Interviewer: How does the starting minibinder sit on its target, an outer membrane beta-barrel domain protein from Capnocytophaga?

Target: MRTLLLLLFFPFLAKGQYVGLRTAYTFTNRVYHYGFVGVSNNSDPFYAGLSYYAGSHVGSHKGTIQFVPEIGAEFYALLFGMGISVNTHAITPRMGLSLANKYQIQAGYSLPLRNEATFNGFTLSVVINFFERMTPWKF

Starting design: SKEMERAFLKLLIVLLKENDIVLEEYQEEFREELAEKIEELEEAKEEGDGEEVEELEEEIELIKEDLVKAAEARIPTNEEIDKVKEELAEVNN

Designer: Its first helix lays leucines against target Leu78, Leu79 and Phe80, while binder Asn19 hydrogen-bonds to the backbone of target Ala100. On the second helix, Asp66 engages target Tyr18 and Arg133. Both helices meet target Phe46. All structures and binding outcomes here are predicted, not measured.

Interviewer: With that design as the incumbent, would you expect V22Q/K69M to loosen its hold?

Designer: Yes, the predicted hold loosens. Polar Gln22 keeps valine's contacts with target Ala100 and Lys102 but loses Tyr103. Met69 still touches target Phe46 but lacks lysine's hydrogen bond to target Gln17. Either loss could matter.

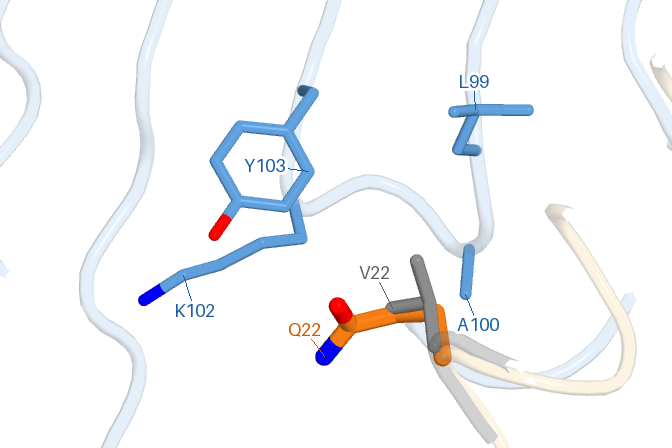
V22Q beside target Leu99, Ala100, Lys102 and Tyr103, with the old side chain gray, the new one orange and target residues blue. The close-ups each come from a single predicted structure, whose polar contacts are dashed; some don't hold up in repeat predictions, and the text doesn't count them.

Interviewer: Where does N19S/F30L land relative to the incumbent?

Designer: Below it in predicted binding. The shorter Ser19 keeps target Leu99 but gives up Leu79 and the Ala100 backbone bond. Leu30 loses the contact phenylalanine makes with target Phe46, so both replacements may lack reach.

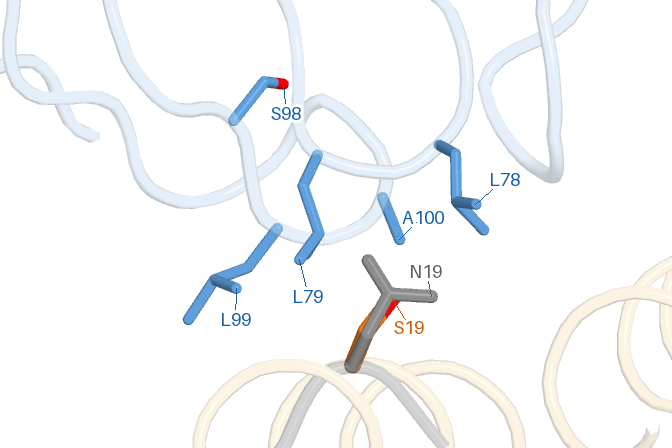
N19S with target Leu78, Leu79, Leu99 and Ala100.

Interviewer: How would you characterise the impact of Y26L/D66V on the bound state?

Designer: It is predicted to be greatly destabilised. No reliable pose emerges, so the new contacts are unknown. Valine cannot supply Asp66's hydrogen bond to target Tyr18 or salt bridge to Arg133, and leucine removes the ring resting against target Phe46 and Lys102.

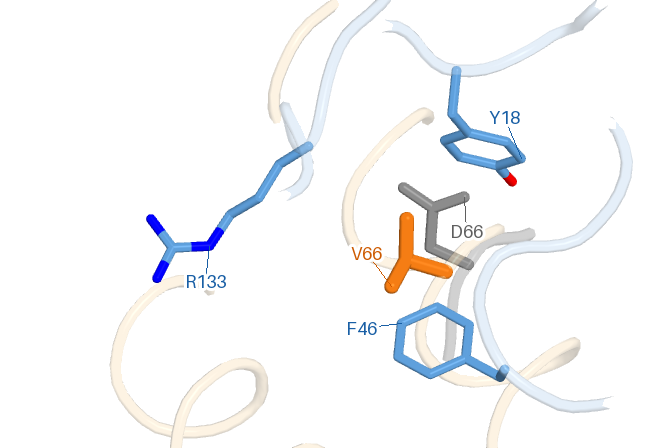
D66V with target Tyr18, Phe46 and Arg133.

Interviewer: Tell me if N19Y/F30E compromises binding.

Designer: Yes, predicted binding is compromised. Tyr19 spreads across the target's leucines but forfeits the Ala100 backbone bond. Glu30 trades target Phe46 for a hydrogen bond to Tyr18 and a salt bridge with Arg133. The gains apparently fail to cover the losses.

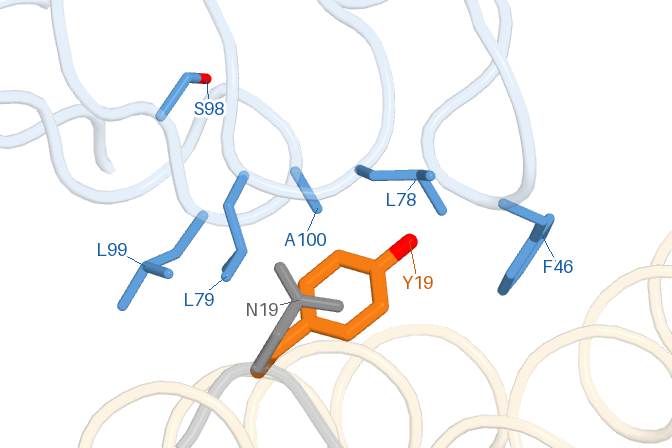
N19Y with target Phe46, Leu78, Leu79, Leu99 and Ala100.

Interviewer: Is the E55M/P76I variant a stronger binder than the incumbent?

Designer: Yes, it is predicted to be stronger and becomes the incumbent. On the second helix, Met55 exchanges a salt bridge with target Lys138 for packing against Trp137. Ile76 meets target Tyr47 as proline does, but may suit a helix better. Either change could be responsible.

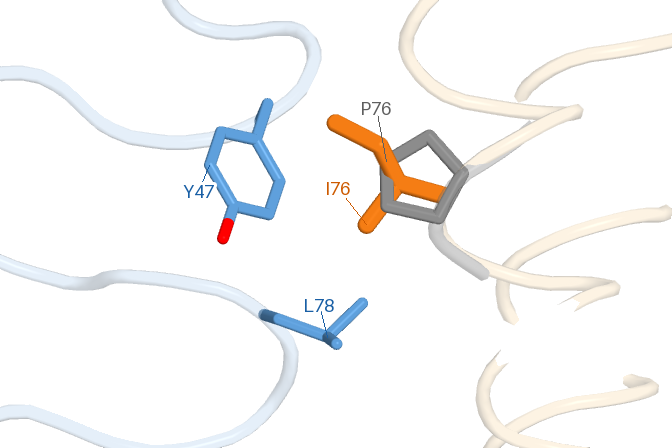
P76I with target Tyr47 and Leu78.

Interviewer: Would you expect E58N/I76V to loosen the hold?

Designer: Yes, the modelled hold loosens. Asn58 loses glutamate's glancing contact with target Trp137, and binder Val22 slips off target Leu99. Val76 still meets target Tyr47, though a smaller side chain may cover the ring less well.

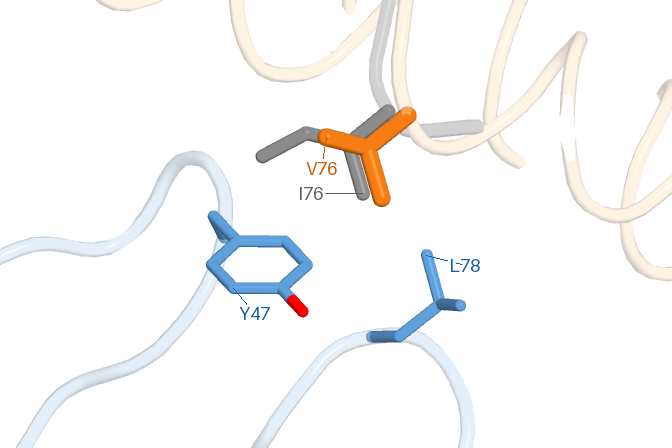
I76V with target Tyr47 and Leu78.

Interviewer: Where does D66Q/T77M land against the incumbent?

Designer: Far below it, by prediction. Neutral Gln66 retains the hydrogen bond to target Tyr18 but loses the Arg133 salt bridge. Met77 meets target Leu78 more fully than threonine, yet the binder shifts and its first helix sheds contacts with target Leu78 and Leu99. The missing charge may help position the binder.

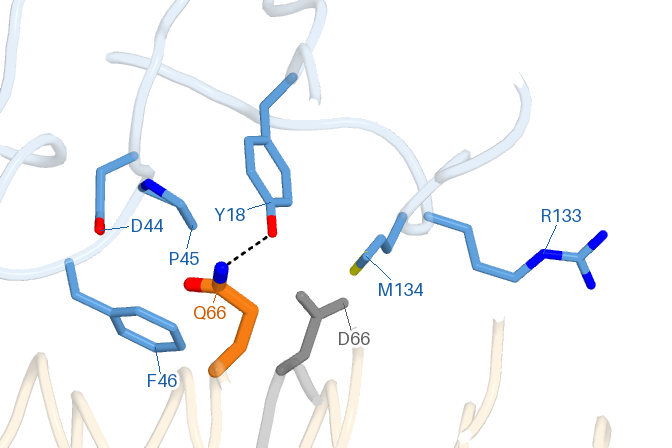
D66Q with target Tyr18, Phe46 and Arg133.

Interviewer: What does N19V/Y26Q do to the bound state?

Designer: It sharply destabilises the modelled complex. Val19 touches target Leu78 and Leu99, but its side chain cannot hydrogen-bond to Ala100. Gln26 only grazes target Pro45 and Phe46, where tyrosine rests against Phe46 and Lys102. The first helix probably loses support at both positions.

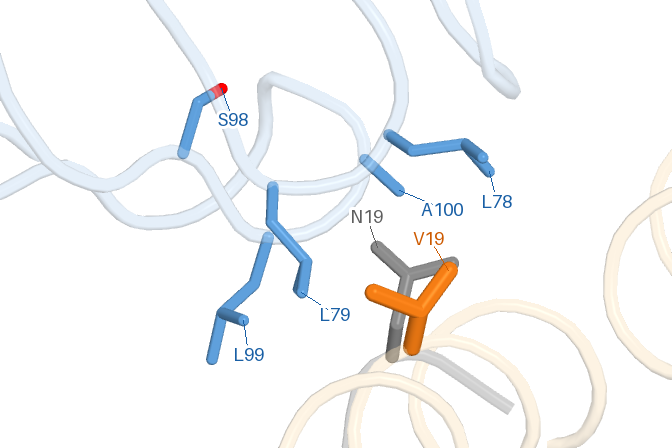
N19V with target Leu78, Leu79, Leu99 and Ala100.

Interviewer: Tell me if L15F/E80F compromises binding.

Designer: It does, in the prediction. Binder Phe15 keeps target Leu79 and adds Leu97, while the ring replacing binder Glu80 stays on target Leu78. However, binder Glu18 and Val22 both leave target Leu99, so the added bulk may disturb nearby packing.

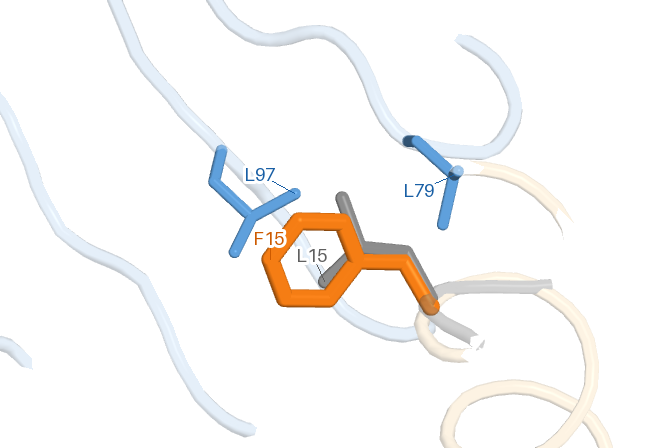
L15F with target Leu79 and Leu97.

Interviewer: Is L62F/I76K a stronger binder than the incumbent?

Designer: No, it is computed to be weaker. Phe62 contacts target Pro136 instead of Arg133, and binder Met55 loses target Trp137. Lys76 still lies against target Tyr47, but brings a charge where isoleucine's nonpolar surface may fit better.

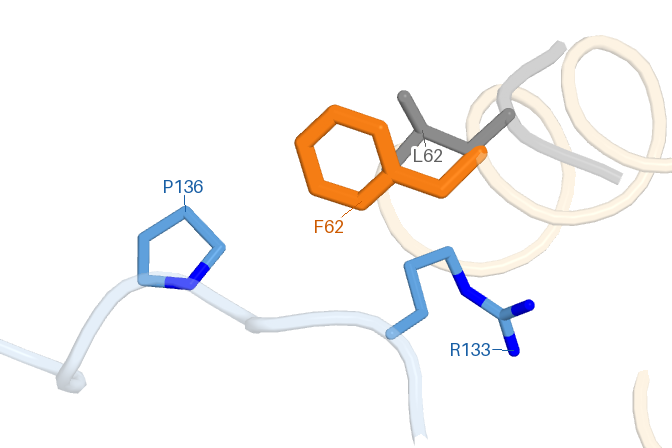
L62F with target Arg133 and Pro136.

Interviewer: Would you expect E29D/E80V to loosen the hold?

Designer: Yes, a looser hold is predicted. Binder position 29 has no lasting target contact with either acid, and Val80 touches target Leu78 as glutamate does. Those contacts explain little, although binder Glu18 and Val22 again lose target Leu99.

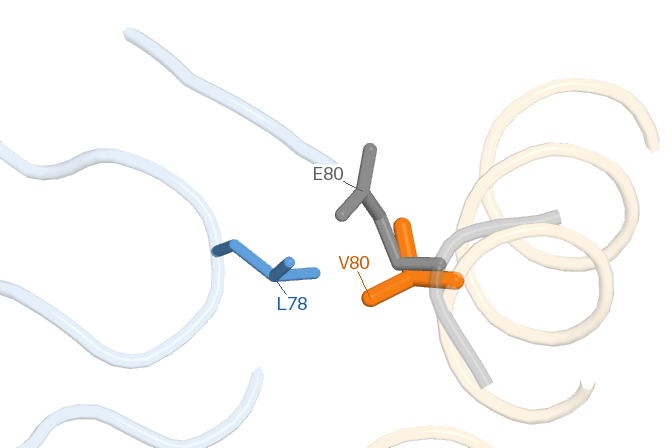
E80V with target Leu78.

Interviewer: Where does the L23Y/T77M variant land?

Designer: Far below the incumbent in predicted binding. Tyr23 keeps leucine's contacts with target Phe46 and Ala100 and adds a hydrogen bond to the Phe46 backbone, while Met77 settles against target Leu78. But the first helix loses contacts with target Leu78 and Leu99, suggesting that the larger residues crowd the interface.

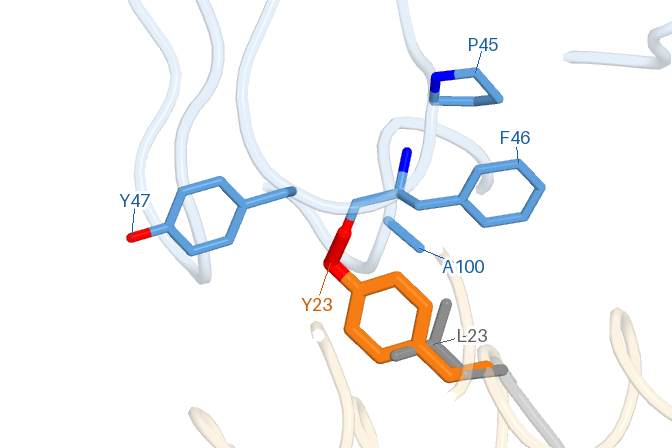
L23Y with target Pro45, Phe46, Tyr47 and Ala100.

Interviewer: How would you characterise the impact of L12I/T77I?

Designer: The computed bound state is greatly destabilised. Binder Leu12 rests on target Phe80, whereas isoleucine, branching nearer the backbone, only brushes Phe80 and Leu79. Ile77 skims target Leu78 much as threonine does. Poorer packing may contribute, but the contacts hardly explain so large a drop.

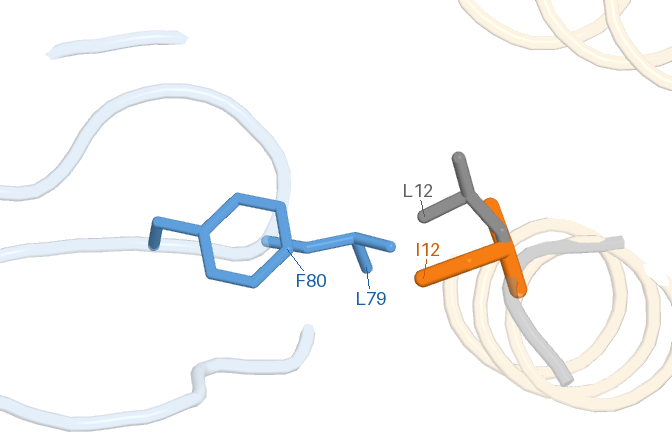
L12I with target Leu79 and Phe80.

Interviewer: Tell me if L11F/Y26K compromises binding.

Designer: It doesn't; predicted binding strengthens, and this variant becomes the incumbent. Lys26 gives up tyrosine's contact with target Lys102, keeps Phe46 and hydrogen-bonds to the target backbone at Pro45 and Ala100. Lysine's carbon chain can lie along a ring while its amino group reaches carbonyls. That plausibly explains the gain, since neither Leu11 nor Phe11 steadily touches the target, but an indirect contribution from L11F remains possible.

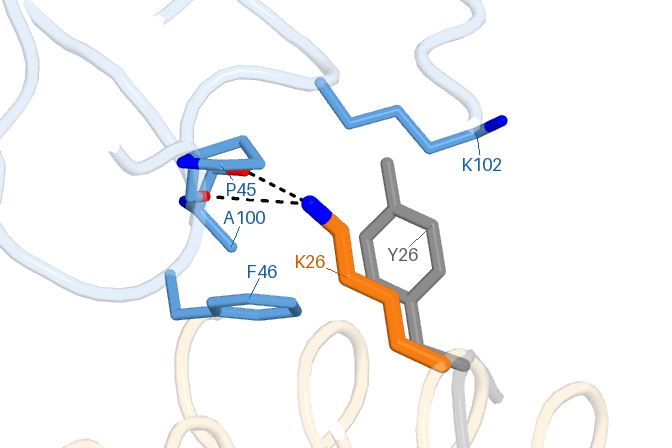
Y26K with target Pro45, Phe46, Ala100 and Lys102.

Interviewer: Is L16I/L23Y a stronger binder than that incumbent?

Designer: No, it is predicted to be far weaker, with no dependable bound arrangement. In the incumbent, Leu16 sits against target Leu78 and Leu79, and Leu23 against target Phe46 and Ala100. Altered branching and extra bulk may spoil those fits. Both Tyr23 variants fare badly, though each carries another change.

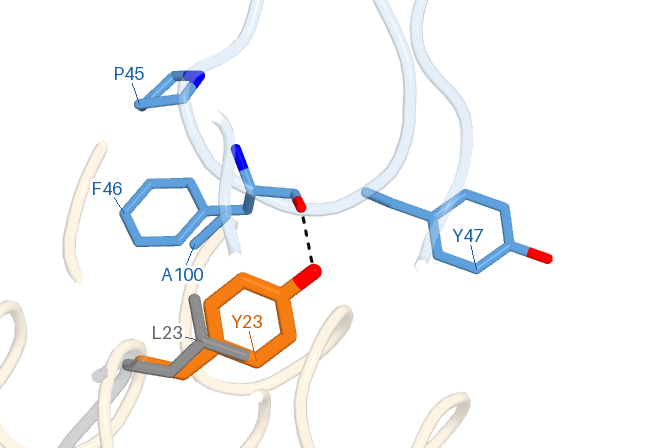
L23Y with target Pro45, Phe46, Tyr47 and Ala100.

Interviewer: Would you expect K26F/D66N to loosen the hold?

Designer: Yes, the predicted hold loosens greatly. Phe26 contacts target Phe46 and Phe131 but cannot make lysine's backbone bonds. Asn66 preserves aspartate's shape and its bond to target Tyr18, but loses the Arg133 salt bridge. Binder Leu12 also leaves target Phe80. Added packing seems a poor substitute for those polar links.

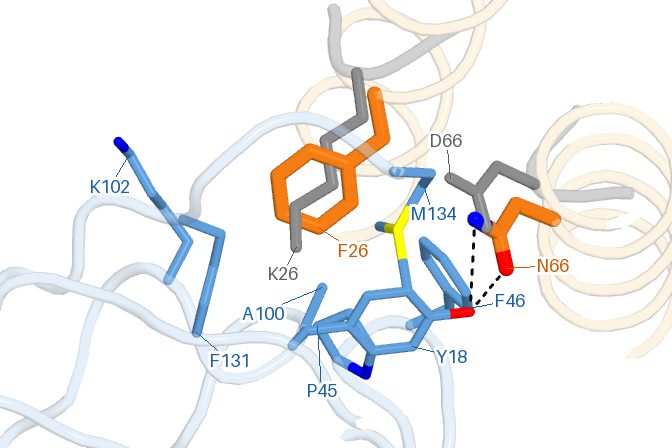
K26F/D66N with target Tyr18, Pro45, Phe46, Ala100 and Phe131.

Interviewer: Which design comes out best overall?

Designer: The one carrying L11F/Y26K/E55M/P76I. It is predicted to bind far better than the start, with a confidently modelled interface.

Its sequence: SKEMERAFLKFLIVLLKENDIVLEEKQEEFREELAEKIEELEEAKEEGDGEEVEMLEEEIELIKEDLVKAAEARIITNEEIDKVKEELAEVNN

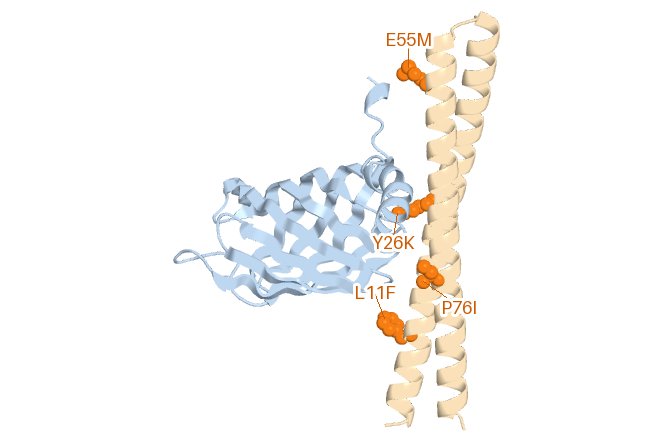
The final complex, with the target pale blue, the binder pale orange and the L11F/Y26K/E55M/P76I side chains as orange spheres.

Interviewer: What does this target want from a binder?

Designer: The changes come in pairs, so each position's preference is an inference. On the binder's first helix, the predictions favor leucines at 12, 15 and 16 against target Leu78, Leu79 and Phe80, Val22 against target Leu99, and Leu23 and Phe30 against target Phe46. Among these nonpolar residues, they favor hydrogen-bond donors that reach the target backbone, namely Asn19 and Lys26.

On the second helix, they favor negatively charged Asp66 facing target Tyr18 and Arg133, with hydrophobic Met55 on target Trp137 and Ile76 on target Tyr47. They disfavor neutralising binder position 66, swapping leucine for isoleucine at 12 or 16, and adding bulk at 15, 23, 62 or 77. A new contact seems to offer little when existing ones are lost, especially around target Leu99.